# Mutating a minibinder against PH1010

The target is UPF0201 protein PH1010 from Pyrococcus horikoshii.

Target sequence: MMTMFEEVEVEAYVYPTEDIRKVKKAMLNLIPGLQFEAFDKGEYVILVGRTKDKRALQRLYELFRGQQILDTARMMLEEGYFGEEIIIKVHKQVAYVGKVNFNEDSPLGPITITIRTKEPQKLMKWLAPRTKDGVPIE

Starting binder sequence: MEEIRRFFEENIIPHYEGDPDAVRIFREALDVLEEDPEGFSEEEREERKERLLELGKPINDIFWDGEGYLLEGQARYDRLIEIVFEILKQ

A model of the two together, with the target as the first chain:
């Protein structure tokens, strides 16, 4: 496995009506192996997970194909690409049931996934290749 | 607000007909949200916030543990929770 990224960071806000254990599970459903830190801000907790495991993106790879959302995922990765980072946001509750939904306007906040990479084009082509008639062409 | 209740009664609650506790919790939360807080004392406003929090936690758990809601149902759930959170901030 070539190394296409340096680190994956996952962040979510946890509000008083939410169960932090379920938010952790939602984050782990997308990026396994996270080491968590929690920052209590009073009105919410900021939950941050990090991993440098080279297999960290494999679950998203499988989900983007299984849900047949490669074109949408590619668009979101490209929109979130800045410098040496790719940032995407997904719905927390949908992640808890093991699926991806790209929702940026969730009222209790999204799961934010930040991928630090020196080869963003190569990473995006591997993770979410462009398609034609549902078939990857790159 | 009436749009939120109609959506819940027509699109959310029927999926929980076998769970009368869930239905009761949904309807209690809607009842609290539909209250007119004009004229409430500070104590009454605090009590309302506590009731919404007590109802919001099980609602959140019900939606998180549930599967297969239509994604459009999540937008209405998100709005209900948004209103609960806005009240709790006051």
């Amino acid at each position: 496995m070539m190394t296409m990224f340096e680190e994956v960071e996952v962040e979510a806000y946890v509000y008083p009506t939410e169960d932090i254990r379920k938010v952790k599970k939602a984050m782990l459903n997308l990026i396994p192996g996270l080491q968590f830190e929690a920052f209590d801000k009073g009105e919410y907790v900021i939950l941050v997970g990090r991993t440098k495991d080279k297999r960290a993106l494999q679950r998203l790879y499988e989900l983007f194909r299984g849900q047949q959302i490669l074109d949408t995922a590619r668009m979101m990765l490209e929109e979130g690409y800045f410098g040496e980072e790719i940032i995407i946001k997904v719905h927390k509750q949908v992640a808890y049931v093991g699926k991806v939904n790209f929702n940026e306007d969730s009222p209790l906040g999204p799961i934010t996934i930040t991928i630090r990479t020196k080869e963003p084009q190569k990473l995006m082509k591997w993770l979410a290749p462009r398609t034609k008639d549902g078939v990857p062409i790159e | 607000m009436e749009e939120i209740r109609r959506f819940f009664e027509e699109n959310i609650i029927p999926h929980y007909e076998g769970d009368p506790d869930a239905v009761r919790i949904f309807r209690e939360a809607l009842d609290v949200l539909e209250e007119d807080p004009e004229g409430f004392s500070e104590e009454e406003r605090e009590e309302r916030k506590e009731r919404l929090l007590e109802l919001g936690k099980p609602i959140n758990d019900i939606f998180w543990d549930g599967e297969g809601y239509l994604l459009e149902g999540q937008a209405r759930y998100d709005r209900l929770i948004e209103i609960v959170f806005e009240i709790l901030k006051q």

Every structure and outcome here is a computed prediction, and none has been tested by experiment.

1. Problem: The binder's Phe85, in helix 4, rests against the target's Tyr15, Pro16 and Leu108. How would you describe the impact of F85W on binding? Solution: Negligible, the prediction suggests, so the starting design remains the parent sequence. Tryptophan keeps those partners and reaches target Glu43, but binder Phe63 loses a backbone hydrogen bond to target Gln93. Gains and losses may cancel.

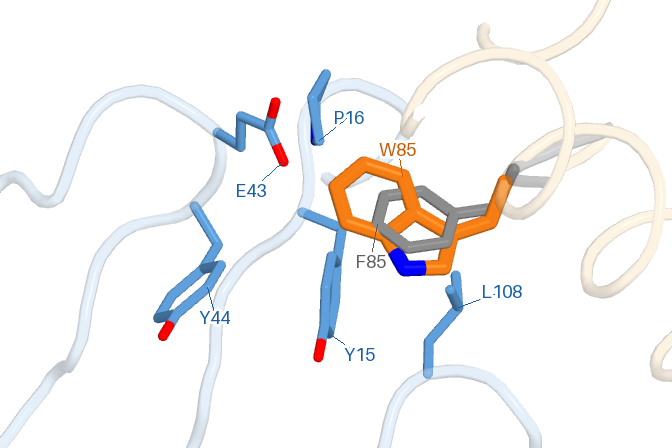
F85W beside target Tyr15, Pro16, Glu43 and Leu108, with the old side chain gray, the new one orange and target residues blue. Here and below, any dashes link polar atoms that lie close in one sampled model; only those that persist from model to model count as bonds in the text.

2. Problem: In helix 3, binder Phe63 hydrogen-bonds through its backbone to target Gln93. Is F63V an upgrade? Solution: No, a slight predicted downgrade, and it is dropped. Valine leans on Gln93 without that bond, and binder Leu53 loses contact with target Pro16. These losses may outweigh new contacts elsewhere.

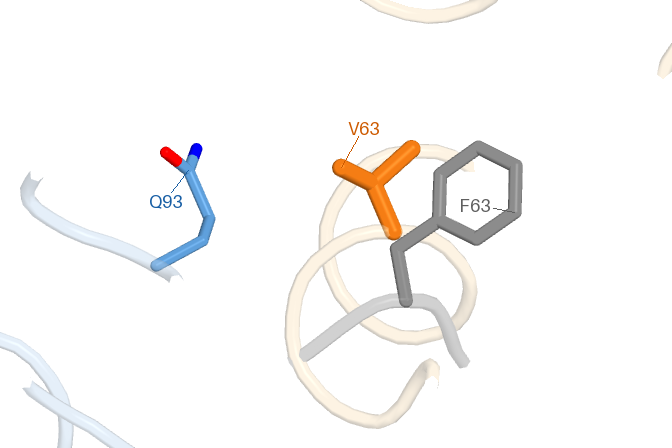
F63V next to target Gln93.

3. Problem: Binder Trp64, in helix 3, nestles among target Lys22, Val23, Lys92, Gln93 and Tyr96, while binder Glu82, in helix 4, touches target Pro107. Does W64Q with E82F raise binding? Solution: It doesn't; it lowers predicted binding, and the parent sequence stays. The mutant cannot be placed reliably on the target. Losing the broad tryptophan ring is a plausible cause, though the pair cannot be separated here.

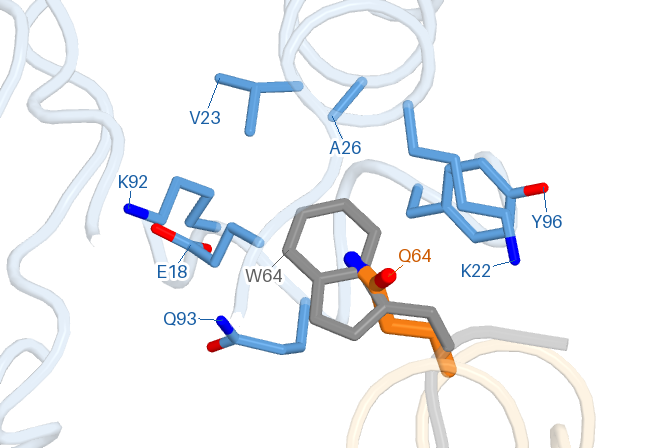
W64Q among target Lys22, Val23, Lys92, Gln93 and Tyr96.

4. Problem: Binder Lys57, in helix 3, grazes target Pro16 and Thr17, and the binder's loop residue Tyr77 brushes target Gln93. Would one anticipate weaker binding from K57I with Y77Q? Solution: Yes, far weaker binding is predicted, and neither mutation is kept. No dependable binding arrangement emerges, and such light contacts do not explain so large a drop.

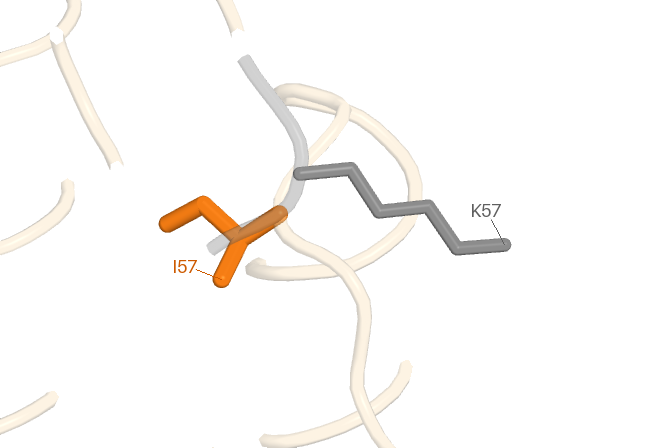
K57I, with the old binder overlaid on the new pose and no target residue near enough to draw.

5. Problem: Binder Lys89, in helix 4, has no lasting contact with the target. What impact does K89R have on binding? Solution: Slightly positive, by prediction, and this mutant becomes the parent sequence. Arginine just reaches target Tyr15 and Glu43. Its flat, positive tip may suit an aromatic ring and an acidic neighbor, though the contact is faint.

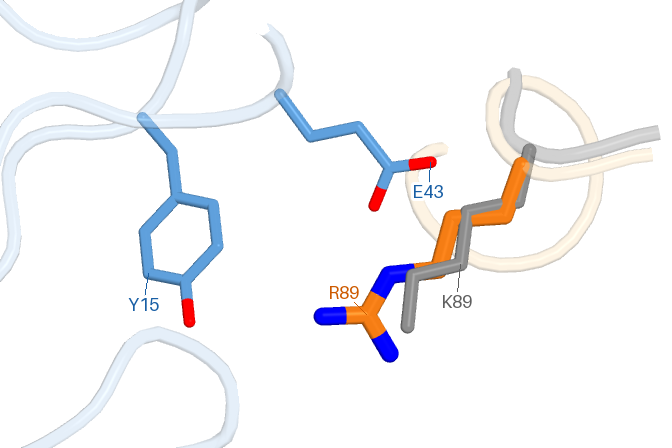
K89R near target Tyr15 and Glu43.

6. Problem: Leu70, in a binder loop, lies against target Gln93. Is L70A an upgrade? Solution: No, more of a predicted sidegrade, so leucine stays. Alanine touches target Val97 instead, and a few contacts shift elsewhere. A large side chain seems unnecessary here.

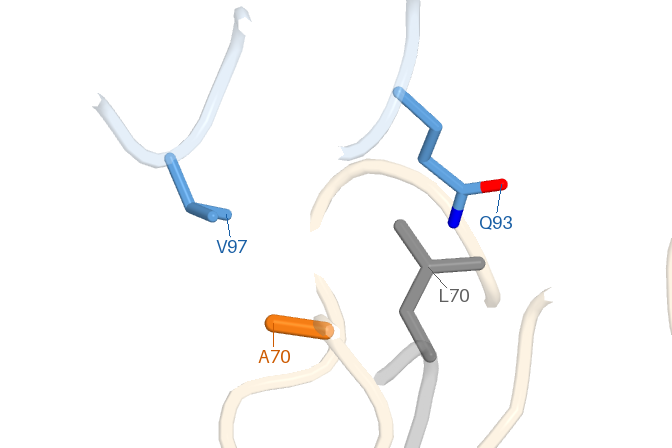
L70A with target Gln93 and Val97.

7. Problem: In binder helix 3, Leu53 meets target Pro16 and Lys57 meets target Thr17. Does L53M with K57H raise binding? Solution: It doesn't; predicted binding falls sharply, and the pair is discarded. The mutant's position is too uncertain to read contacts from. Lys57 was also replaced in mutant 4, which hints that it matters, but another mutation accompanies it each time.

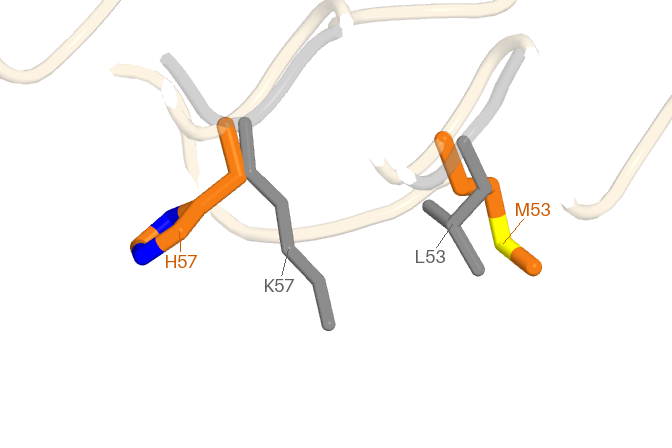
L53M and K57H, with the old binder overlaid on the new pose and no target residue within drawing range.

8. Problem: Binder Arg89 only skims target Tyr15 and Glu43. Would one expect the R89N mutant to bind less well than the parent sequence? Solution: Yes, much weaker binding is expected, so arginine stays. The mutant has no convincing fit, which those faint contacts cannot explain. Since lysine also works here, positive charge or helix stability may matter: asparagine is neutral and a poorer helix former than either.

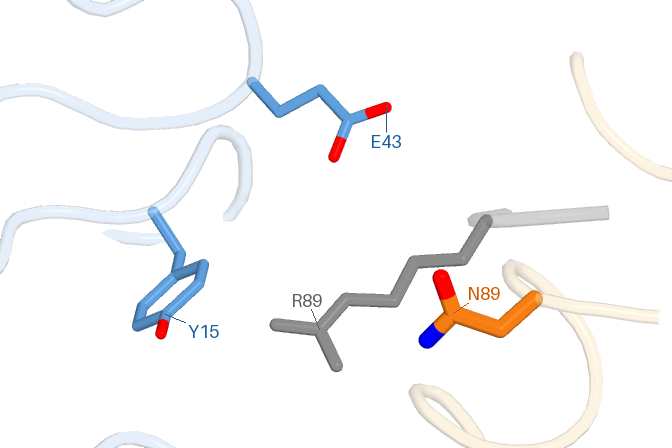
R89N near target Tyr15 and Glu43.

9. Problem: Binder Tyr77 lightly touches target Gln93 and Leu108, while binder Phe85 covers target Tyr15, Pro16 and Leu108. How would you describe the impact of Y77N with F85V? Solution: Positive, according to the prediction, and both join the parent sequence. Asn77 makes no persistent contact, and Val85 only grazes target Pro107 and Leu108. However, binder Ile81, Val84 and Leu88 gain contacts with target Pro107, Thr17 and Tyr15, respectively, while binder Glu82 leaves Pro107. Removing bulky rings may let helix 4 settle better, though neither mutation can be credited alone.

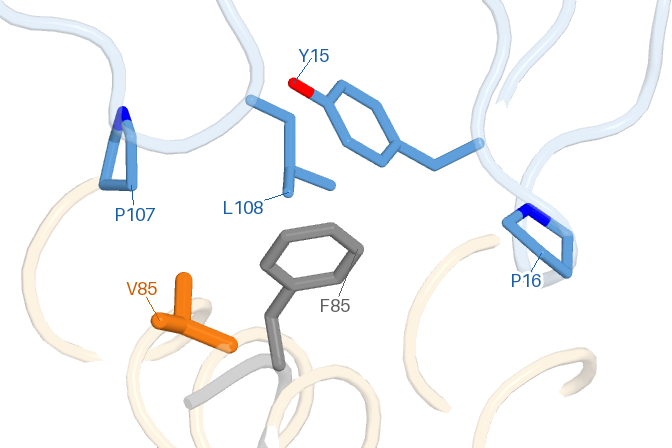
F85V amid target Tyr15, Pro16, Pro107 and Leu108.

10. Problem: Binder Leu53 sits against target Pro16, and the binder's loop residue Gln74 touches target His91 and hydrogen-bonds to target Asn101. Is L53E with Q74T an upgrade? Solution: No, a large predicted downgrade, and both are left behind. The mutant has no trustworthy placement. Glutamate may be too polar for the proline ring, threonine may be too short for the hydrogen bond, or both.

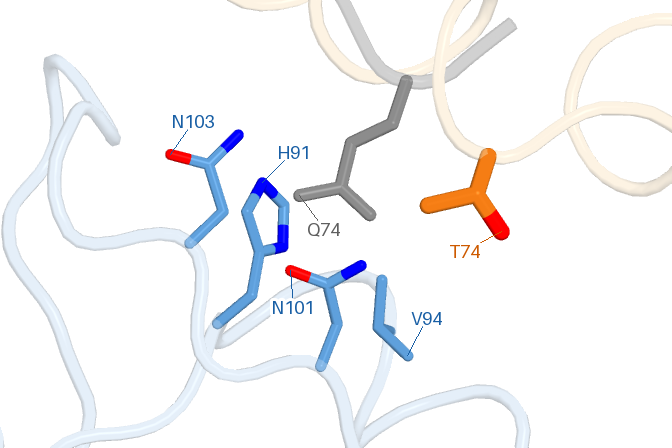
Q74T with target His91, Val94, Asn101 and Asn103.

11. Problem: Binder Lys57 contacts target Thr17, and binder Gln74 still engages target His91 and Asn101. Does K57L with Q74Y raise binding? Solution: It doesn't; it greatly lowers predicted binding, and the parent sequence stands. The modelled complex is unreliable. Suspicion again falls on losing Lys57, but disrupting the glutamine's hydrogen bond could equally be responsible.

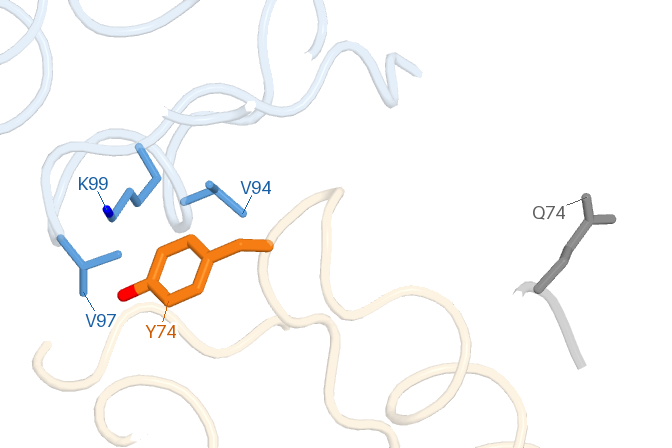
Q74Y near target Val94, Val97 and Lys99, with the old binder overlaid on the new pose.

12. Problem: Binder Leu88, in helix 4, lies across target Tyr15, Pro16 and Thr17. Would one anticipate weaker binding from L88N? Solution: No, comparable binding is predicted, and the parent sequence is unchanged. Asparagine gives up Pro16 but still touches Tyr15 and Thr17, and it hydrogen-bonds to the threonine's side chain and backbone. Polar bonds apparently make up for lost hydrophobic contact.

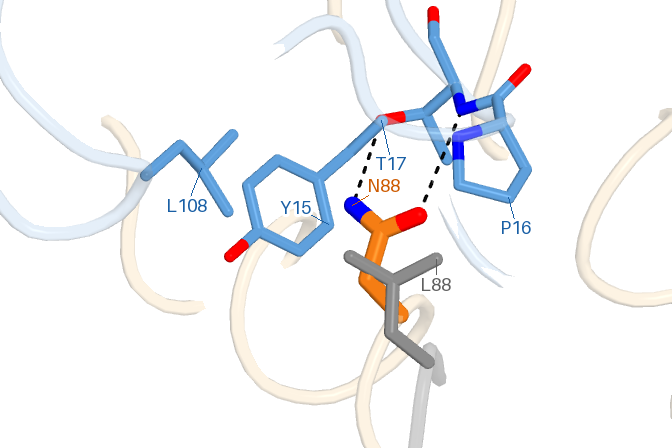
L88N beside target Tyr15, Pro16 and Thr17.

13. Problem: Binder Asn60, in helix 3, fits against target Thr17 and Glu18 and hydrogen-bonds to the threonine. What is the impact of N60Y on binding? Solution: Strongly negative in the prediction, so asparagine stays. No well-defined complex results. Tyrosine is probably too bulky for this spot and unable to reproduce the hydrogen bond.

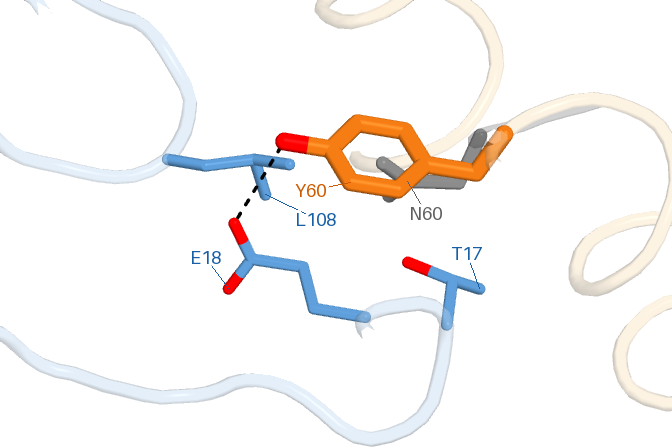
N60Y with target Thr17, Glu18 and Leu108.

14. Problem: Binder Trp64 is surrounded by target Lys22, Val23, Ala26, Lys92, Gln93 and Tyr96. Is W64H an upgrade? Solution: No, a severe predicted downgrade, and tryptophan is retained. The binder again lacks a reliable placement, this time with position 64 changed alone. Histidine, like glutamine earlier, is smaller and more polar, and probably cannot fill the pocket.

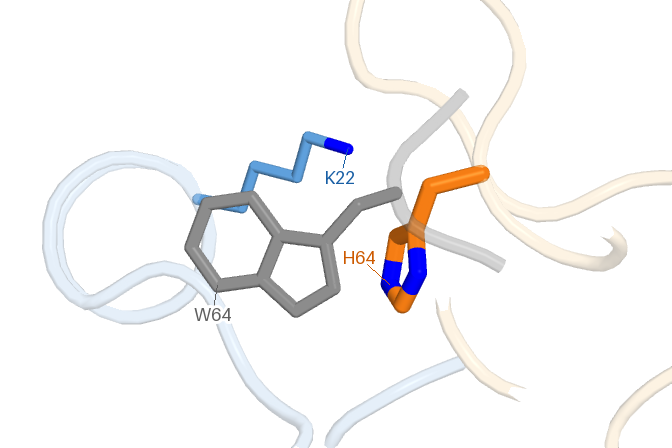
W64H near target Lys22, with the old binder overlaid on the new pose.

15. Problem: Binder Asp61, in helix 3, forms a salt bridge with target Lys22. Does D61N raise binding? Solution: It does, by prediction, and the mutation is kept. Asparagine holds Lys22 through a hydrogen bond, and binder Val85 settles onto target Pro107. Binder Asp65 still supplies a salt bridge to that lysine, so the charge at 61 may be dispensable. Removing it might also ease repulsion from target Asp19, which lies close by in the starting design.

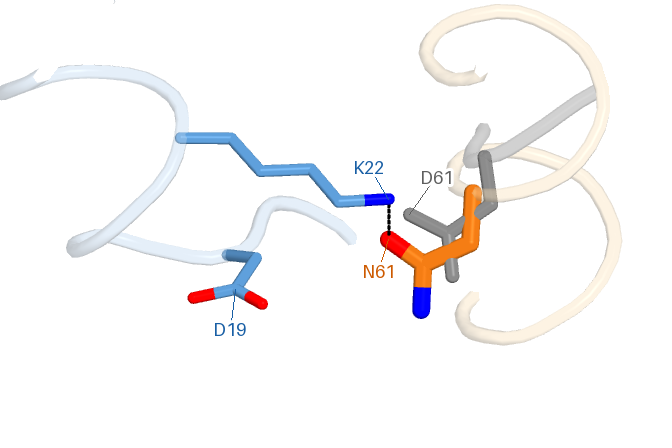
D61N beside target Asp19 and Lys22.

The best design carries D61N, Y77N, F85V and K89R. It is predicted to bind far better than the starting design, with moderate confidence in the modelled interface.

Final binder sequence: MEEIRRFFEENIIPHYEGDPDAVRIFREALDVLEEDPEGFSEEEREERKERLLELGKPINNIFWDGEGYLLEGQARNDRLIEIVVEILRQ

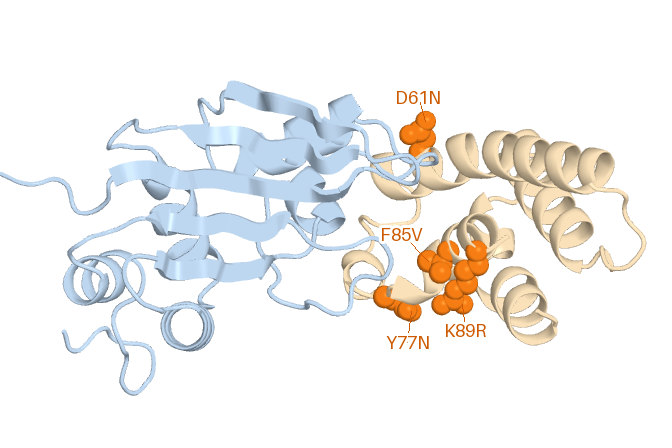
The final complex, with the target pale blue, the binder pale orange and side chains that differ from the start as orange spheres.

So what does this target want? On binder helix 3, the predictions favor a large aromatic residue, Trp64, in the pocket lined by target Lys22, Val23, Lys92, Gln93 and Tyr96. They favor a compact, polar Asn60 against target Thr17 and Glu18, and a neutral Asn61 alongside acidic Asp65 to engage target Lys22.

On binder helix 4, the favored design lays modest hydrophobic side chains (Ile81, Val84, Val85 and Leu88) across the target loops spanning Tyr15 to Thr17 and Pro107 to Leu108. Position 88 also accepts a hydrogen-bonding asparagine, position 89 does best with a long, positive side chain, and extra bulk at 85 brings no predicted gain. In the binder's loop, either leucine or alanine serves at 70.

The predictions argue against shrinking Trp64, putting a bulky ring at 60 or placing asparagine at 89. They also favor leaving the binder's Leu53, Lys57 and Gln74 alone, although that evidence comes only from paired mutations.